A leucine on one of the target's strands lies in the midst of this binding site, where a strand and a helix of the binder meet. The target is a putative endonuclease, possibly just one domain of it, and the binder is a 65-residue miniprotein. Every structure and binding effect here comes from computation rather than measurement.

Target: MGINIRAKGAEGERQVIKMLTPIIQDVMREMEFPQDKVDAALKMVQRNQNQSAVGGNDLSNTFGMSIEVKRQEQLAINTWWTQCENAAMRNNELPVLIFKQNNKPWRFITWGFLHCPGDKGGWTSVRARVEFNEETFKTWFRAWVRGQLLNGWEARI

Starting binder: MKEVYKEGNTATAIIKEDDYDPKDPKSGKLKITVTKDDKGEYFLKLEGNMLPEKEDLKELVELLQ

Computed backbone of the complex, before any changes:
Amino acid sequence: MGINIRAKGAEGERQVIKMLTPIIQDVMREMEFPQDKVDAALKMVQRNQNQSAVGGNDLSNTFGMSIEVKRQEQLAINTWWTQCENAAMRNNELPVLIFKQNNKPWRFITWGFLHCPGDKGGWTSVRARVEFNEETFKTWFRAWVRGQLLNGWEARI
Amino acid sequence: MKEVYKEGNTATAIIKEDDYDPKDPKSGKLKITVTKDDKGEYFLKLEGNMLPEKEDLKELVELLQ
């Protein structure tokens, strides 16, 4: 008898890979990467096969993001976020929490910055926790991937 | 088109592109929600298919000052 929770988690990770991979390939095509590199990106993002690993970083080669994927009905968003942040800090990466309940859309949480007037005049940046719907997240992820590729990010084989 | 309002500790902007067509799911829209809690921490929610512009975020933060 299999564990439905683990099978659901694995399927959630595969669905996120299916969401992200076409965006990566489209960006590479727009940047005129050789076709063999575009084709190789099909297999670039994969599930981290170590099921007993400490939390966070469920997906490999995600452009400097530490992605945590949760596929559960009972929400524990603040707990998941803390776990994701801790993993991201260990890896010097951006925490990204992606989660879904049955019959509800995917939700996405990461850090963002607001440019605010400072207390002494001028401007400062303050950190905000950001939640995206799927389409806005995909738009942001596309921009992130392009930026990382322009800065020479390379997949780990 | 842009609508901006504040309710308590939350400032909201609803943005639609000039050629917005409600029958087209790809038509550009964005709802931006910025909340400042009692500890001074900011929460940002983005719903739509566009990214916020710097000026829109600044306007929302200023409403919460």

That leucine is Leu114. The binder's fourth strand pairs with the target's Arg129 to Asn133, the following loop meets a target helix at Thr136, Thr139 and Trp140, and the binder's helix lies across Leu114, His115 and Trp123. Throughout, residues numbered above 100 are the target's and the rest are the binder's. Each trial modifies the incumbent, the best design so far, and is compared with it.

## Trial 1: L44V

Q: Leu44, on the pairing strand, rests on Val130 and makes backbone hydrogen bonds with Arg129 and Glu131. What does L44V do?

A: Predicted binding is about the same, so the incumbent stays. Valine keeps those contacts and adds Leu114, while Asn49 loses its backbone bonds to Thr136 and Thr139. Gain and loss may cancel.

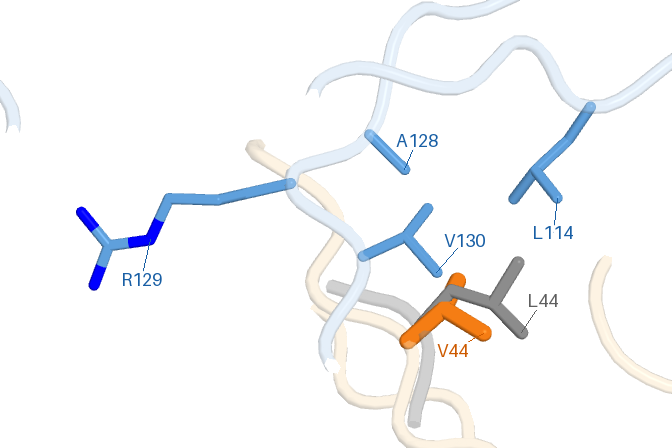
L44V near the target's Leu114, Arg129 and Val130, with the old side chain gray, the new one orange and target residues blue. Throughout, dashed lines are the polar contacts of just the one model drawn; the text goes by what most predictions agree on, which may be fewer bonds.

## Trial 2: G48N

Q: Gly48, in the loop, bonds through its backbone to Asn133 and Thr136. How does G48N fare?

A: The swap is predicted to destabilize the complex severely, and no reliable pose emerges. This close approach probably needs glycine's small size or unusual backbone freedom.

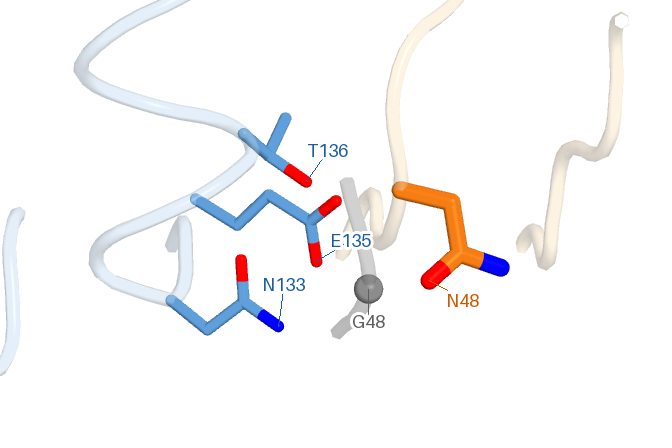
G48N beside the target's Asn133, Glu135 and Thr136.

## Trial 3: V34I

Q: Val34, on the third strand, only grazes Leu114. What happens with V34I?

A: Predicted binding is stronger, and this becomes the incumbent. Ile34 packs against Leu114. Its extra carbon likely closes a gap while preserving the branched shape that suits a strand.

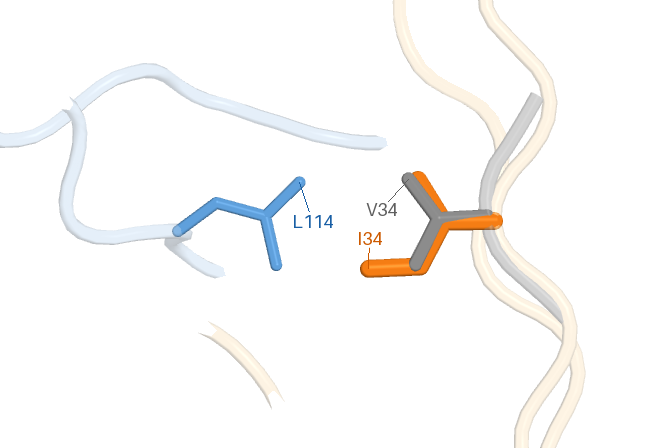
V34I next to the target's Leu114.

## Trial 4: L51V

Q: Leu51, in the loop, lies against Thr139 and Trp140. What comes of L51V?

A: The variant is predicted to bind far worse. Valine touches the same residues, though the binder's Glu62 loses a contact with Trp123. The shorter side chain may fit less snugly, but the contacts hardly explain so large a drop.

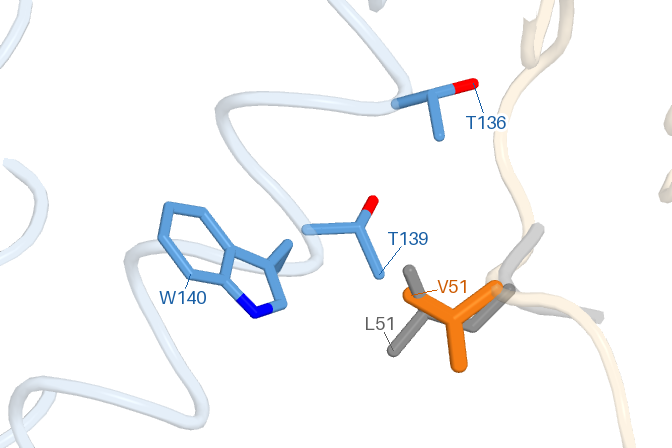
L51V with the target's Thr136, Thr139 and Trp140.

## Trial 5: L57M

Q: Leu57, on the helix, presses against Leu114. How does L57M compare?

A: It is expected to reduce affinity sharply. Methionine only brushes Leu114, suggesting that a flexible, unbranched chain fills this space less well than leucine.

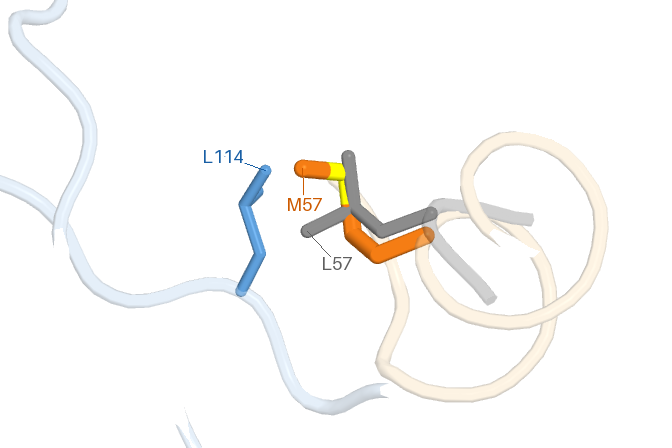
L57M facing the target's Leu114.

## Trial 6: K58F

Q: Lys58, also on the helix, lies along His115 and Trp123. What is the effect of K58F?

A: Predicted binding is weaker. Phenylalanine keeps Trp123 and reaches Cys116 and Pro117, but leaves His115. Lys54, Val61 and Glu62 lose contacts too, so the rigid ring may nudge the helix out of place.

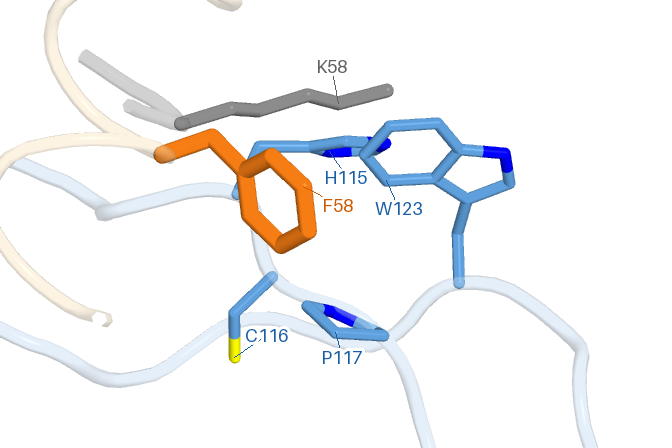
K58F among the target's His115, Cys116, Pro117 and Trp123.

## Trial 7: G48L

Q: Gly48 holds its backbone against Asn133 and Thr136. What about a nonpolar replacement, G48L?

A: The design is predicted to bind much worse, with no dependable pose. Polar and nonpolar replacements fare alike, which points to a constraint of space or backbone shape.

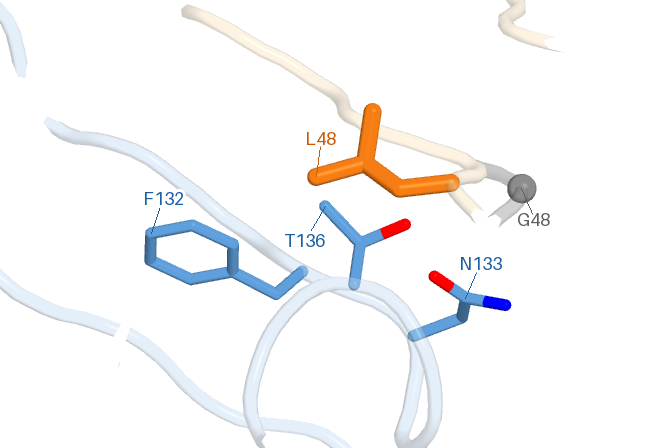
G48L laid onto the earlier design's pose, near the target's Phe132, Asn133 and Thr136.

## Trial 8: E47Y

Q: Glu47, at the end of the pairing strand, makes only glancing contact with Asn133 and Thr136. What does E47Y bring?

A: The swap is expected to enhance affinity and joins the incumbent. Tyr47 hydrogen-bonds to Glu131 and lies across Glu131, Phe132 and Asn133, although Leu46 loses Thr136. A broad ring with a polar tip seems well matched to this partly polar surface.

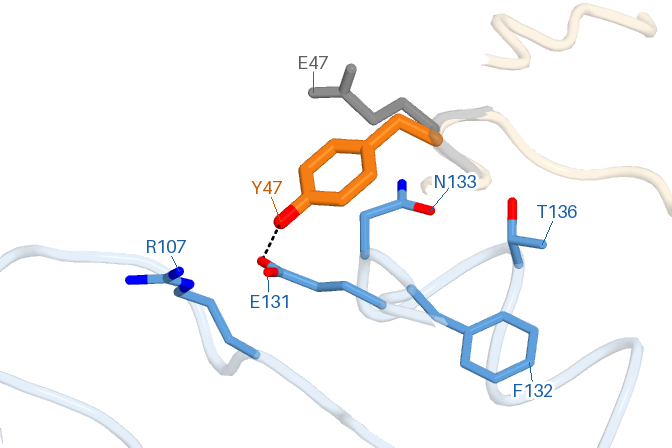
E47Y with the target's Glu131, Phe132 and Asn133.

## Trial 9: Y47K

Q: Tyr47 now bonds to Glu131 and covers Phe132 and Asn133. Where does Y47K lead?

A: Predicted binding is far weaker. Lysine touches only Asn133 and forms no salt bridge with Glu131. Leu46 regains Thr136, but that apparently cannot replace the ring and its hydrogen bond.

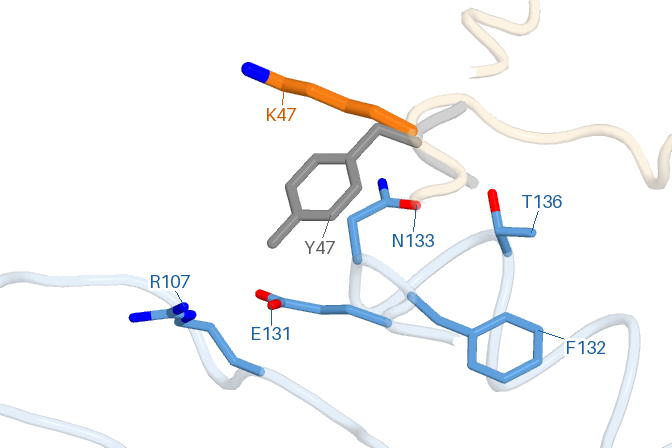
Y47K near the target's Arg107, Glu131 and Asn133.

## Trial 10: L57V

Q: Leu57 sits against Leu114. What follows from L57V?

A: The complex is predicted to be greatly destabilized. Valine still touches Leu114, so the contacts give no clear cause. Its shorter reach and poorer fit to helices may matter; together with methionine, it suggests a need for leucine's particular shape.

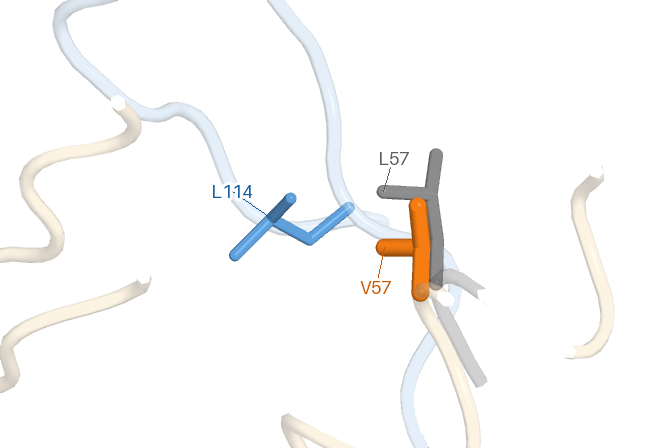
L57V opposite the target's Leu114.

## Trial 11: Y42L

Q: Tyr42, on the pairing strand, covers Leu114, Val126 and Ala128 and makes a backbone bond with Arg129. How does Y42L do?

A: It is predicted to bind much worse. Leucine retains Leu114 and Val126 but loses Ala128 and the backbone bond. The larger ring probably helps hold this end of the strand in place.

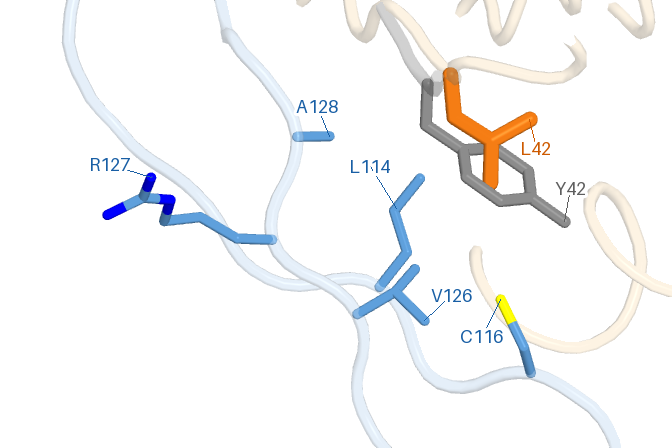
Y42L with the target's Leu114, Val126 and Ala128.

## Trial 12: K54N

Q: Lys54, on the helix, touches His115 in the starting design but has no consistent target contact in the incumbent. What does K54N change?

A: Expected affinity is essentially unchanged, and the incumbent stands. Asparagine just skims His115, so neither side chain seems to contribute much.

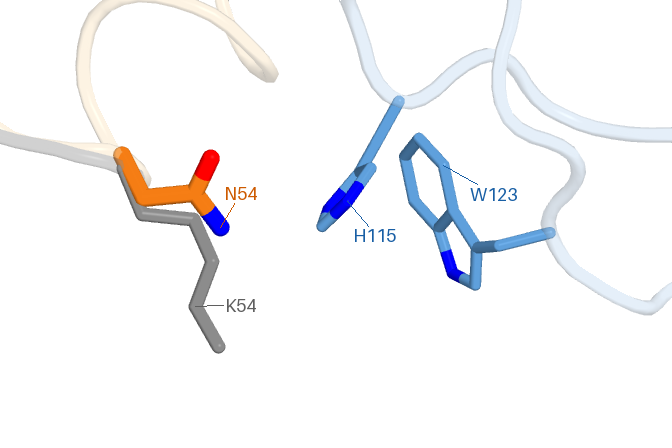
K54N near the target's His115 and Trp123.

## Trial 13: Y47S

Q: Tyr47 spans Glu131 to Asn133 and hydrogen-bonds to Glu131. What is the result of Y47S?

A: A steep fall in affinity is expected. Serine touches only Asn133; Leu46 recovers Thr136, while Asn49 loses its bond to that residue. A hydroxyl seems of little use without the ring to extend its reach and supply packing.

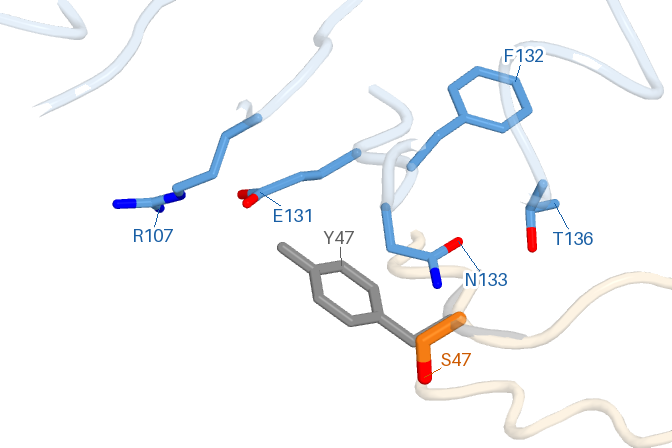
Y47S beside the target's Glu131, Phe132 and Asn133.

## Trial 14: F43E and Y47K

Q: On the pairing strand, Phe43 leans on Arg129, and Tyr47 covers Glu131 to Asn133. How do F43E and Y47K fare together?

A: The pair is predicted to destabilize the complex substantially. Glu43 forms a salt bridge with Arg129, but Lys47 touches only Asn133, and Tyr42 loses Ala128 and its backbone bond. Y47K is already costly alone, so the effect of F43E remains unclear.

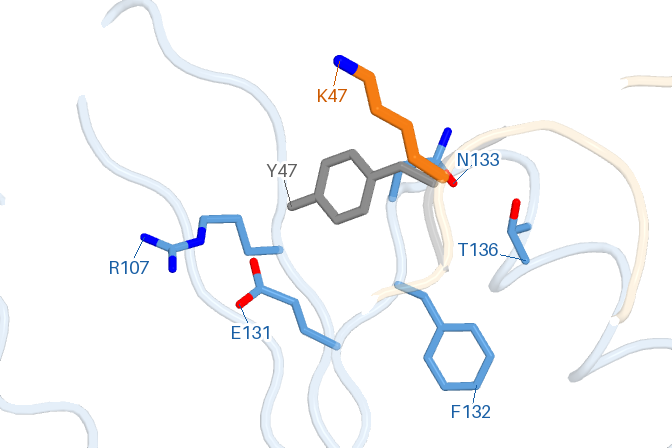
The Y47K swap of this pair, with the target's Glu131, Phe132 and Asn133.

## Trial 15: Y42R and L46Y

Q: Tyr42 covers Leu114, Val126 and Ala128. Further along the strand, Leu46 contacts Val130 and Phe132, with backbone bonds to Glu131 and Asn133. What do Y42R and L46Y do?

A: Predicted binding is much weaker, and the binder's position becomes uncertain. Arginine may bring charge to a nonpolar patch, and tyrosine may crowd position 46, but neither swap can be singled out.

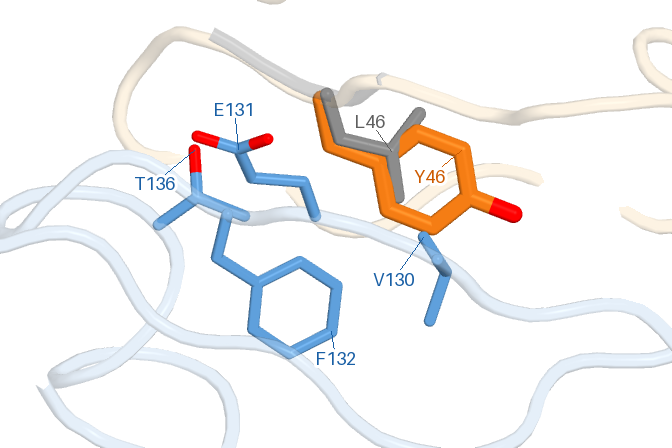
The L46Y swap of this pair, near the target's Val130, Phe132 and Thr136.

## Trial 16: L44V and K54E

Q: Leu44 rests on Val130 and pairs with Arg129 and Glu131, while Lys54 has no steady partner. What happens with L44V plus K54E?

A: The combination is predicted to stabilize the complex, and both swaps enter the incumbent. Val44 adds Leu114, and Glu54 hydrogen-bonds to His115, a natural partner for a carboxylate. L44V alone was neutral in an earlier design, but K54E is not tested separately, so the credit belongs to the pair.

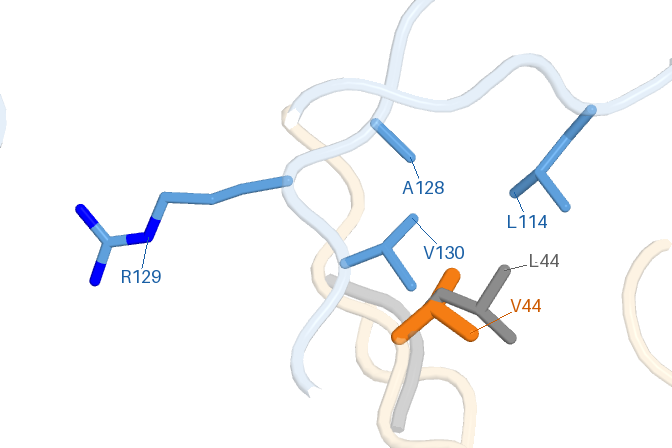
The L44V swap of this pair, with the target's Leu114, Arg129 and Val130.

## Trial 17: V44F

Q: Val44 now touches Leu114 and Val130 while keeping the strand's backbone bonds. How does V44F turn out?

A: It is expected to reduce affinity greatly. The ring adds contacts with Gly112, Ala128 and Arg129, but Tyr42 and Leu46 lose backbone bonds, and Lys45 comes close to the similarly charged Arg107. The extra bulk probably pries the strands apart.

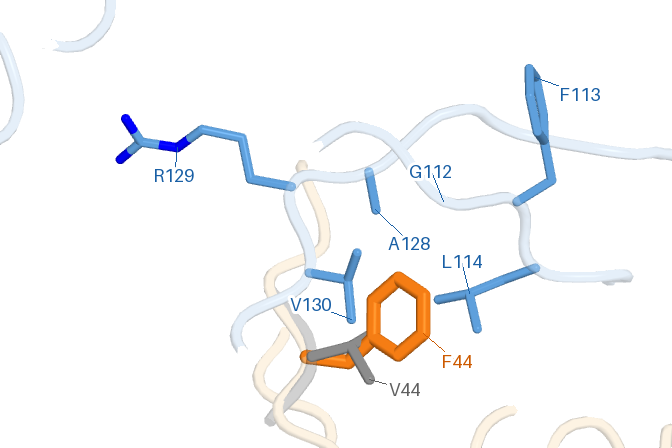
V44F among the target's Gly112, Leu114, Ala128 and Val130.

## Trial 18: V44S

Q: Val44 sits between Leu114 and Val130. What does V44S do there?

A: This variant is predicted to bind far worse. Serine keeps Val130 and the backbone bonds but loses Leu114. Although Glu62 gains Pro117, Leu57 parts from Leu114, Tyr42 from Cys116 and Glu54 from His115. A small polar group likely leaves this nonpolar cluster underfilled.

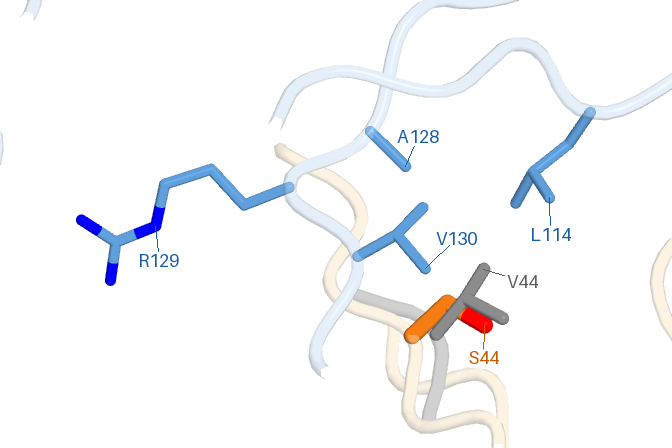
V44S near the target's Leu114, Arg129 and Val130.

## Trial 19: L46F and Y47S

Q: Leu46 contacts Val130 and Phe132, and Tyr47 bonds to Glu131. What comes of L46F with Y47S?

A: Predicted binding is much weaker. Phe46 keeps leucine's contacts, Ser47 touches only Asn133, and Asn49 trades its bonds to Thr136 and Thr139 for contact with Glu135. Y47S alone causes a large drop, so this says little about L46F.

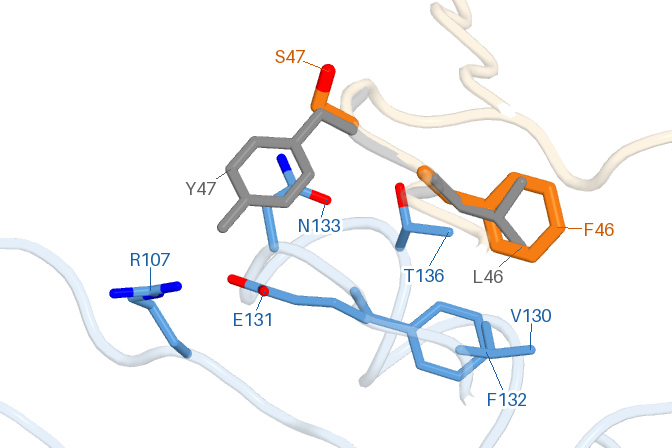
L46F and Y47S with the target's Val130, Glu131, Phe132 and Asn133.

## What this target wants

The best design is the incumbent from trial 16, carrying V34I, L44V, E47Y and K54E. It is predicted to bind far better than the start, with a confidently modelled interface.

Final binder: MKEVYKEGNTATAIIKEDDYDPKDPKSGKLKITITKDDKGEYFVKLYGNMLPEEEDLKELVELLQ

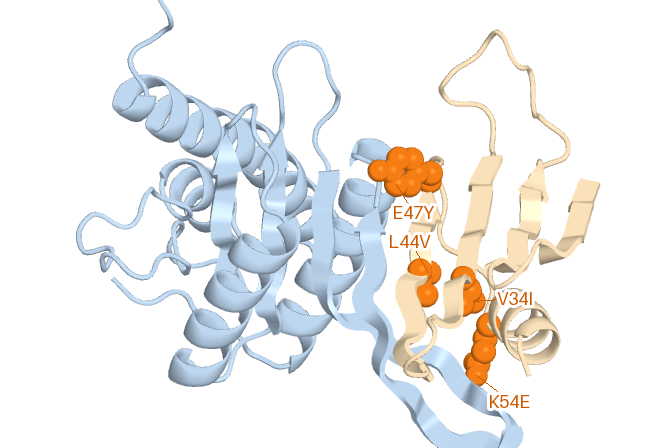
The final complex, with the target pale blue, the binder pale orange and side chains that differ from the start as orange spheres.

The predictions favor a binder strand paired with the target's Arg129 to Asn133, with tyrosine at each end: Tyr42 over the nonpolar patch around Val126, and Tyr47 hydrogen-bonded to Glu131. The loop that follows does best with Gly48 against the target and Leu51 on Thr139 and Trp140.

Around Leu114, they favor closely fitted aliphatic side chains: isoleucine at 34, valine or leucine at 44 and leucine at 57. Near His115, lysine is preferred to phenylalanine at 58, and glutamate at 54 is supported in combination with Val44. Phe43 and Leu46 remain, though neither is changed in isolation.

The predictions argue against replacing Gly48, giving up either tyrosine ring, shortening Leu51, reshaping Leu57, or making position 44 bulky or polar. Added contacts seem to help only when the strand pairing and neighboring packing stay largely intact.